# Side-chain replacements in a minibinder against archaeal DNA-3-methyladenine glycosylase I

Target, DNA-3-methyladenine glycosylase I from Archaea: MEGNEMLEDERRRPPSWMYREESPPSEDSYFENMARVIFLAGFSWKVINDRWPEFRKAFNNFSLKKIALFGPDDEKRLLSNPKIIRNKAKIEATIENARRIIEIQREYGSFKNYINSLDKRDNYSEAIKDISKRFIRMGPSSSRIFLYSIGEDIHRPQEMSRD

Starting minibinder: SRAYRRRAEAIRDDMEAQLMFLQIEYGDQIDERAAARLLGQVARAERLLEQLDQDPERFLARAERVYAEFRRDLRAAERASQ

Predicted starting complex, target first:
């Protein structure tokens, strides 16, 4: 069964923005990955990732403290910035999610603690539901990719059978 | 019509997840035309879901056909990237 033709080691390493071998270095890093997944949805990953330095600049390096305080003037500035993807719903979701992460930090001591508290059984099925309920524009697929990107041992779902 | 909506949502969600994991595993090794085709199929599934209530049975049937095509194209893209 185990031939010498192909080894799992020959596959590419995960994208550089994903924390598969080390923990996210800060609470802001969790937030930045959540925002990235929201913007990646429905787009070529190359398009979003090539523009990510401009996103980081526009969103103050995804500082939770700063973004949670964004108001209408900040929203107008972001919606007028031609160097980022100017999707109003995704921008508003990112700002609100920063506030929700800060609330979670108060409740759990840290966002990392919140993640560690999740029910991870059955390939994270309940954890995915919890994240989707708490955060804006974090559907089941985006929530799975987010969890994967922060180092969780979550796996690709099996394809659905035809009804 | 809730059953039709739930199925159409599950199709769209699975297609999104499968494409995202393809990009995680193979990254830049994925043929650009194949990636664009797969992304276009996800967009079609999303559009069908948005229109679902206009004719649930008809639009779900179309979503199922898009999903079948997506699964074939996904496997082809995976093989070409290995």

All structures and binding effects described here were predicted by computer, not measured in experiments.

## A17L/Q29E

Binder Ala17, in helix 1, touched only target Pro157, while Gln29, in a loop, had no stable contact. The mutant gave a predicted gain and became the reference. Leu17 reached target Ser141, Arg144 and Ile145 as well as Pro157, whereas Glu29 found no partner. Better filling by leucine seemed the likelier cause, though neither replacement was tested alone.

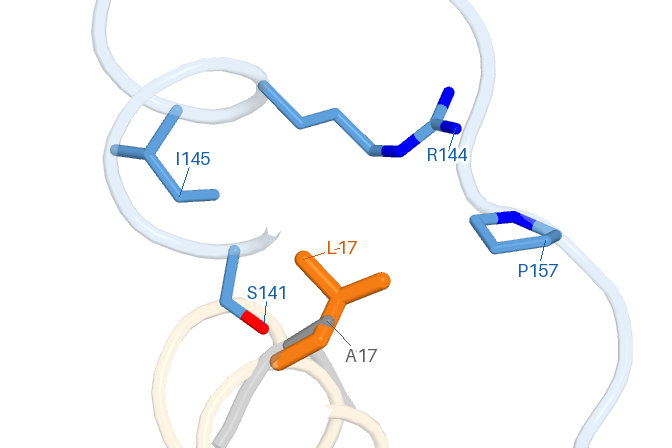
A17L beside target Ser141, Arg144, Ile145 and Pro157, with the old side chain gray, the new one orange and target residues blue. In every panel, a dashed line is a polar contact in that particular model; some don't hold up in repeat predictions, and the text doesn't count them.

## E16L/Q23L

In binder helix 1, Glu16 grazed target Ser141, and Gln23 lay against target Trp45 and hydrogen-bonded to its backbone. A large predicted loss followed, and the complex could not be modelled reliably. Leucine's side chain cannot make that hydrogen bond, which may have contributed.

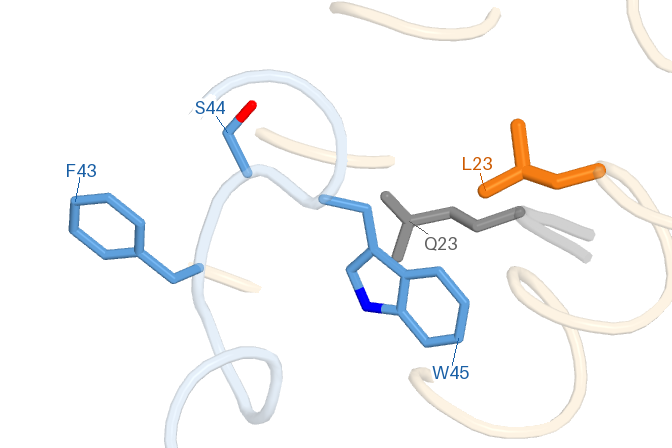
Q23L with target Phe43, Ser44 and Trp45.

## D14R

Binder Asp14, also in helix 1, rested against target Met160. This mutant ranked far lower than the reference. Arg14 still touched Met160, but binder Ala10, Asp13 and Gln18 lost contacts with target Met160, Pro140 and Arg156, respectively. The long, positive side chain may have unsettled its neighbors.

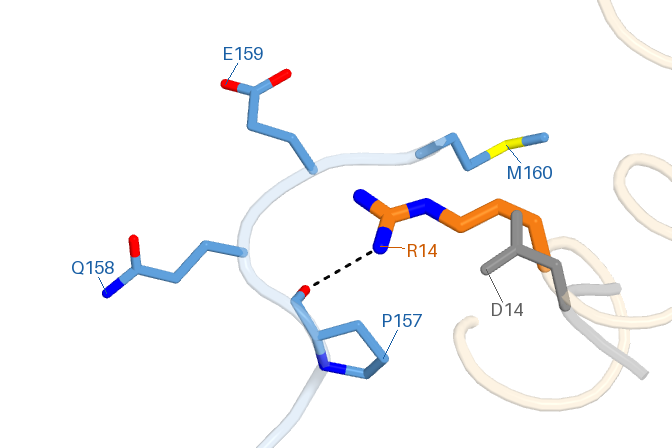
D14R next to target Pro157 through Met160.

## D13M/F21D

Binder Asp13 met target Pro140 and made a backbone hydrogen bond with Ser141; two turns along, Phe21 nestled against target Ile145, Tyr148 and Arg156. The mutant was predicted to bind far more weakly, and its placement was uncertain. Putting a charge where a ring had covered largely nonpolar surface was probably costly, although Met13 could have shared the blame.

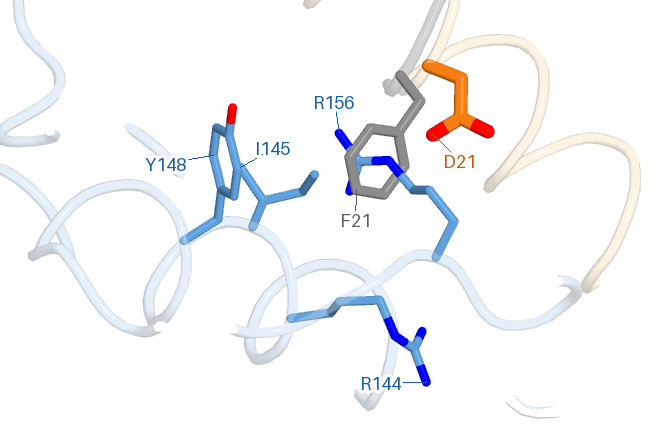
F21D with target Arg144, Ile145, Tyr148 and Arg156.

## D14E

This replacement lengthened binder Asp14, the neighbor of target Met160, by one carbon. The result was a predicted loss. Glu14 kept that contact and binder Tyr26 gained target Arg12, but binder Gln18 left target Glu159, Phe21 left Tyr148, and Tyr67 lost its hydrogen bond to Met160. Since charge was unchanged, extra length was the likely problem, as it may have been for arginine.

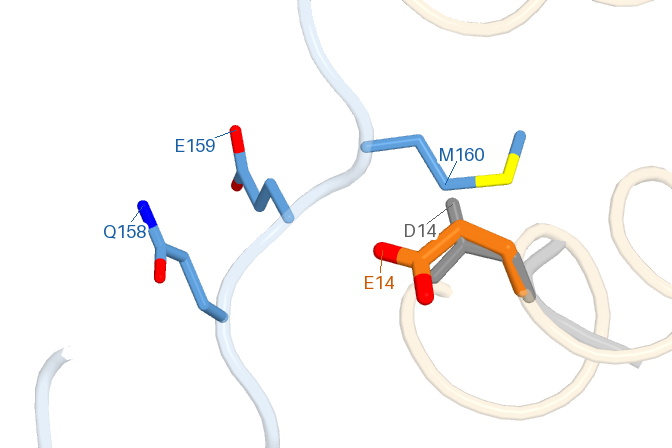
D14E alongside target Gln158, Glu159 and Met160.

## Q23F/I24F

Binder Gln23 hydrogen-bonded to the target's Trp45 backbone, and Ile24 sat among target Met18, Trp45 and Tyr148. The pair ranked far lower, with no dependable binding arrangement. Two rings may have crowded this patch, and, as with leucine at 23, the hydrogen-bonding amide was gone.

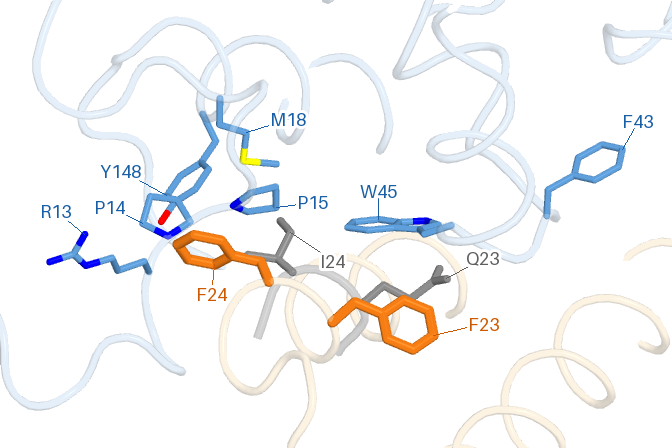
Q23F/I24F amid target residues including Met18, Phe43, Trp45 and Tyr148.

## R7A/A10F

Early in binder helix 1, Arg7 brushed target Met160, Ser161 and Arg162, and Ala10 touched Met160. Binding was predicted to weaken. Ala7 only skimmed Arg162. Phe10 met Met160, but binder Asp14 lost that residue and lay near the like-charged target Glu159, while Tyr67 lost its hydrogen bond. The ring may have displaced this target loop, though removing arginine could also have mattered.

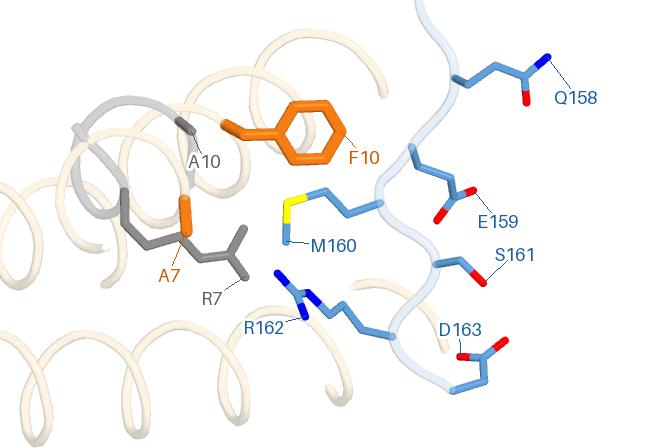
R7A/A10F beside target Gln158 through Asp163.

## D14S/R71W

Binder Asp14 contacted target Met160, while Arg71, in helix 3, lightly touched target Glu159, Met160 and Arg162. The mutant ranked lower. Ser14 retained Met160, Trp71 lay against Glu159, and binder Arg7 gained a salt bridge to target Asp163, but binder Gln18 lost Glu159. The contacts did not clearly explain the result; shortening residue 14, at least in this pairing, brought no advantage.

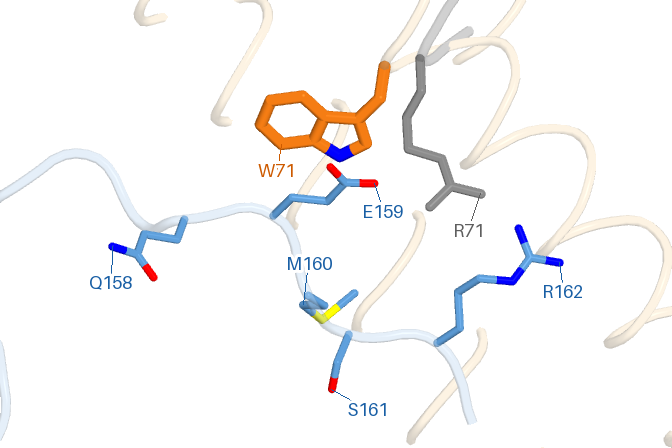
R71W with target Gln158 through Arg162.

## L17A/Y67W

Binder Leu17 spanned target Ser141, Arg144, Ile145 and Pro157, and Tyr67, in helix 3, touched target Met160 and hydrogen-bonded to its backbone. Together the replacements produced a predicted loss. Ala17 reached only Pro157, and Trp67 contacted Met160 and Arg162 without the hydrogen bond. Either the emptied space or the missing hydroxyl could have been responsible.

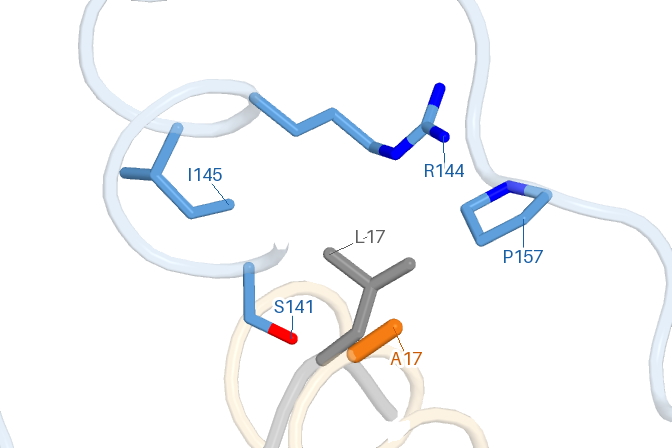
L17A facing target Ser141, Arg144, Ile145 and Pro157.

## F21W

The ring of binder Phe21 lay against target Ile145, Tyr148 and Arg156. Predicted binding was essentially unchanged, and the reference kept phenylalanine. Trp21 touched the same residues, while binder Gln18 lost target Glu159 and Tyr67 lost its hydrogen bond. The site apparently accepted a larger ring without rewarding it.

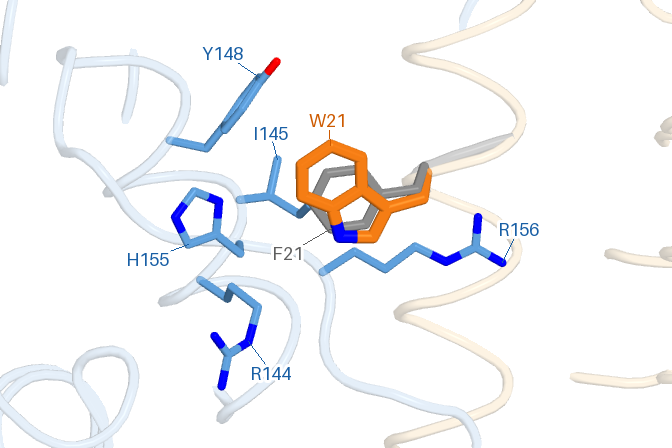
F21W with target Arg144, Ile145, Tyr148, His155 and Arg156.

## A35L

Binder Ala35, in helix 2, had no lasting contact with the target. The mutant was predicted to bind more tightly and became the reference. Leu35 reached target Ser44, and binder Gln23 gained a hydrogen bond to the target's Phe43 backbone. The longer side chain probably closed a gap beside this loop and helped seat the binder against it.

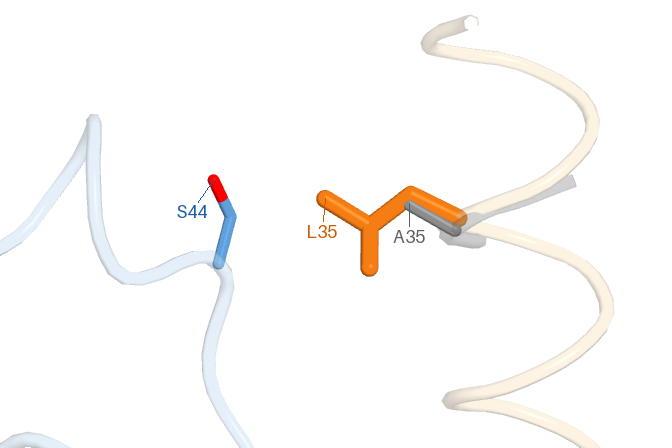
A35L next to target Ser44.

## L17F/Y67A

Binder Leu17 occupied the space by target Ser141, Arg144, Ile145 and Pro157, while Tyr67 leaned on target Met160. Here the predicted loss was large. Phe17 traded Ser141 for Arg156, and Ala67 lost touch with the target. A rigid ring may have fitted less well than leucine, or Met160 may have needed the tyrosine's cover.

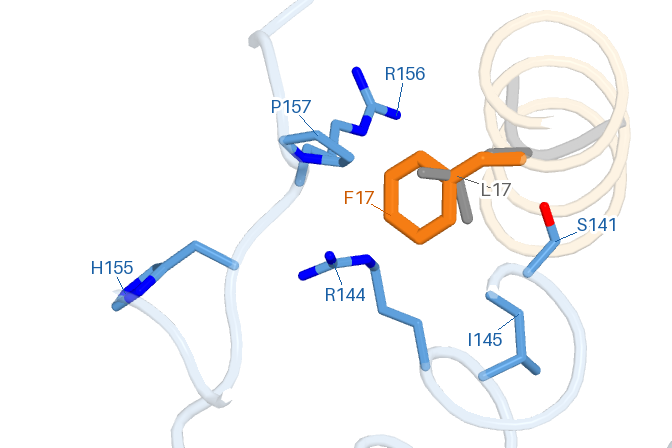
L17F among target Ser141, Arg144, Ile145 and His155 through Pro157.

## D13N/F21W

In the current reference, binder Asp13 made a backbone hydrogen bond with target Ser141, and Phe21 touched target Ile145 and Arg156. This mutant ranked higher, and both replacements were carried forward. Asn13 kept the bond and added target Pro140, Trp21 added Tyr148, and binder Ile24 gained Ile145. A neutral amide may have sat more easily beside proline. F21W alone had made little difference, but that was before Leu35, so the credit could not be assigned.

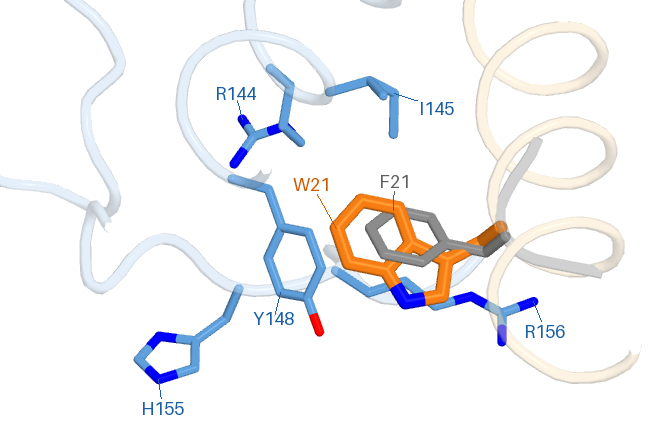
F21W near target Arg144, Ile145, Tyr148, His155 and Arg156.

## N13T/G27Y

Binder Asn13 contacted target Pro140 and Ser141, whereas Gly27, in the loop after helix 1, had no steady partner. The mutant was predicted to bind more weakly. Thr13 preserved asparagine's contacts, Tyr27 reached target Trp45 and Lys46, and binder Glu25 gained a salt bridge to target Arg156. However, binder Asp28 lost its contact with Lys46, and Ile24 with Ile145. The loop may have relied on glycine's flexibility, or branched threonine may have suited the helix poorly.

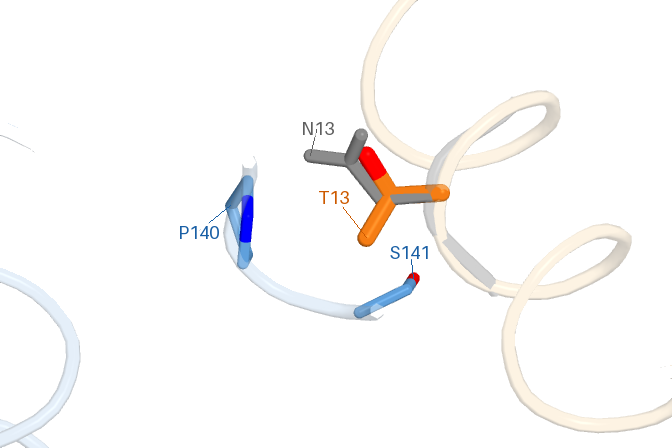
N13T beside target Pro140 and Ser141.

## Q18E

Binder Gln18, in helix 1, hydrogen-bonded to target Arg156. The mutant ranked about level with the reference and was not kept. Glu18 formed a salt bridge with Arg156, but binder Glu78 lost its own, and smaller contacts shifted elsewhere. One ion pair seemingly just displaced another.

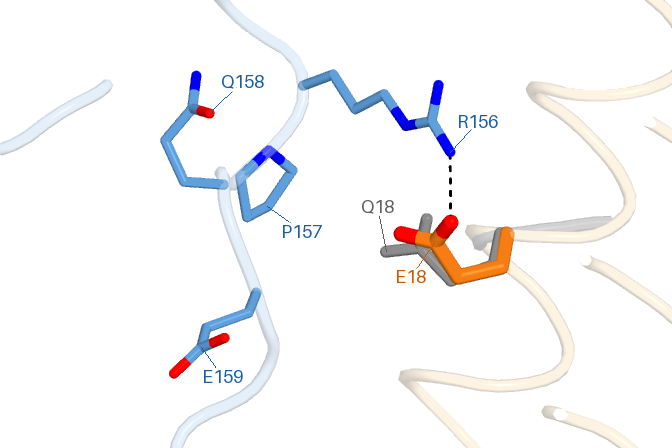
Q18E with target Arg156 through Glu159.

## Q18K/W21T

Binder Gln18 and Trp21 both engaged target Arg156, with the ring also covering Ile145 and Tyr148. A predicted loss resulted, and the binder shifted position. Lys18 had no stable partner, Thr21 moved to target Pro157 and Gln158, and binder Ile24 lost Ile145 and Tyr148. Repulsion between lysine and arginine, and loss of the ring, were both plausible causes.

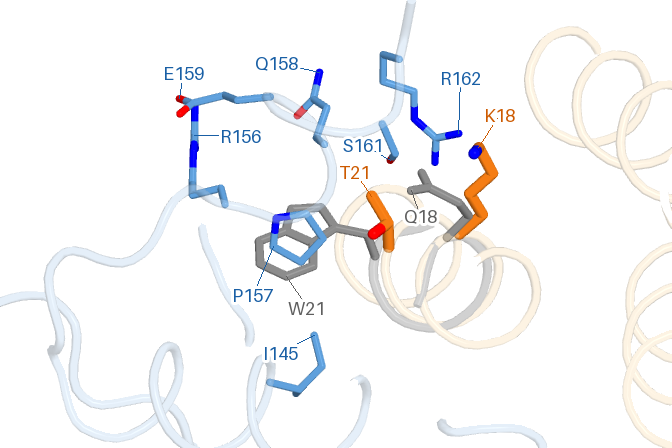
Q18K/W21T near target residues including Ile145, Arg156, Pro157 and Gln158.

## The resulting design

The best design carried D13N/A17L/W21 in helix 1 together with Q29E/A35L, with Trp21 coming from F21W. It ranked far higher than the start, with a confidently predicted interface. In that model, binder Glu29, initially unpaired, formed a salt bridge with target Arg12.

Final sequence: SRAYRRRAEAIRNDMELQLMWLQIEYGDEIDERALARLLGQVARAERLLEQLDQDPERFLARAERVYAEFRRDLRAAERASQ

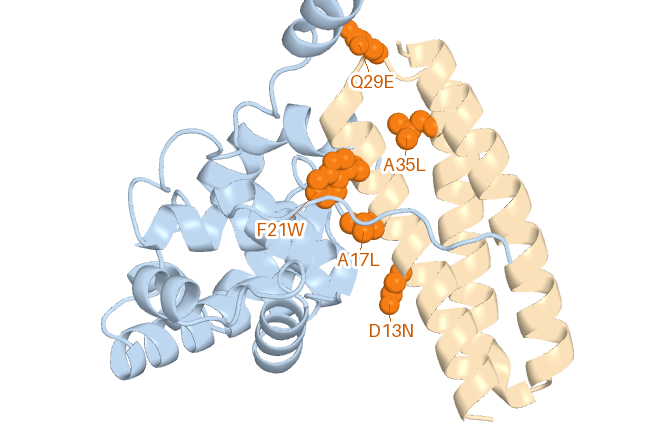
The whole final complex, with the target pale blue, the binder pale orange and side chains differing from the start as orange spheres.

## What the target wants from a binder

The predictions favored a nonpolar face on binder helix 1: leucine at 17 between target Ile145 and Pro157, an aromatic ring at 21 against Ile145, Tyr148 and Arg156, and Met20 and Ile24 by Trp45. On helix 2, binder Leu35 and Leu39 covered the target loop around Ser44.

Polar residues bordered that face. The best model had binder Asn13 by target Pro140, Gln23 bonding to the backbone of Phe43 and Trp45, and Gln18 addressing Arg156, where glutamate served about as well. Binder Asp28, Glu29 and Glu78 paired with target Lys46, Arg12 and Arg156, respectively. Around target Met160, the predictions favored keeping binder Ala10, Asp14 and Tyr67.

The clearest thing to avoid was a longer side chain at binder position 14. Judged only from paired replacements, the predictions also disfavored small polar residues at 21, nonpolar ones at 23, lysine at 18, and rings at 10, 17, 24 or 27.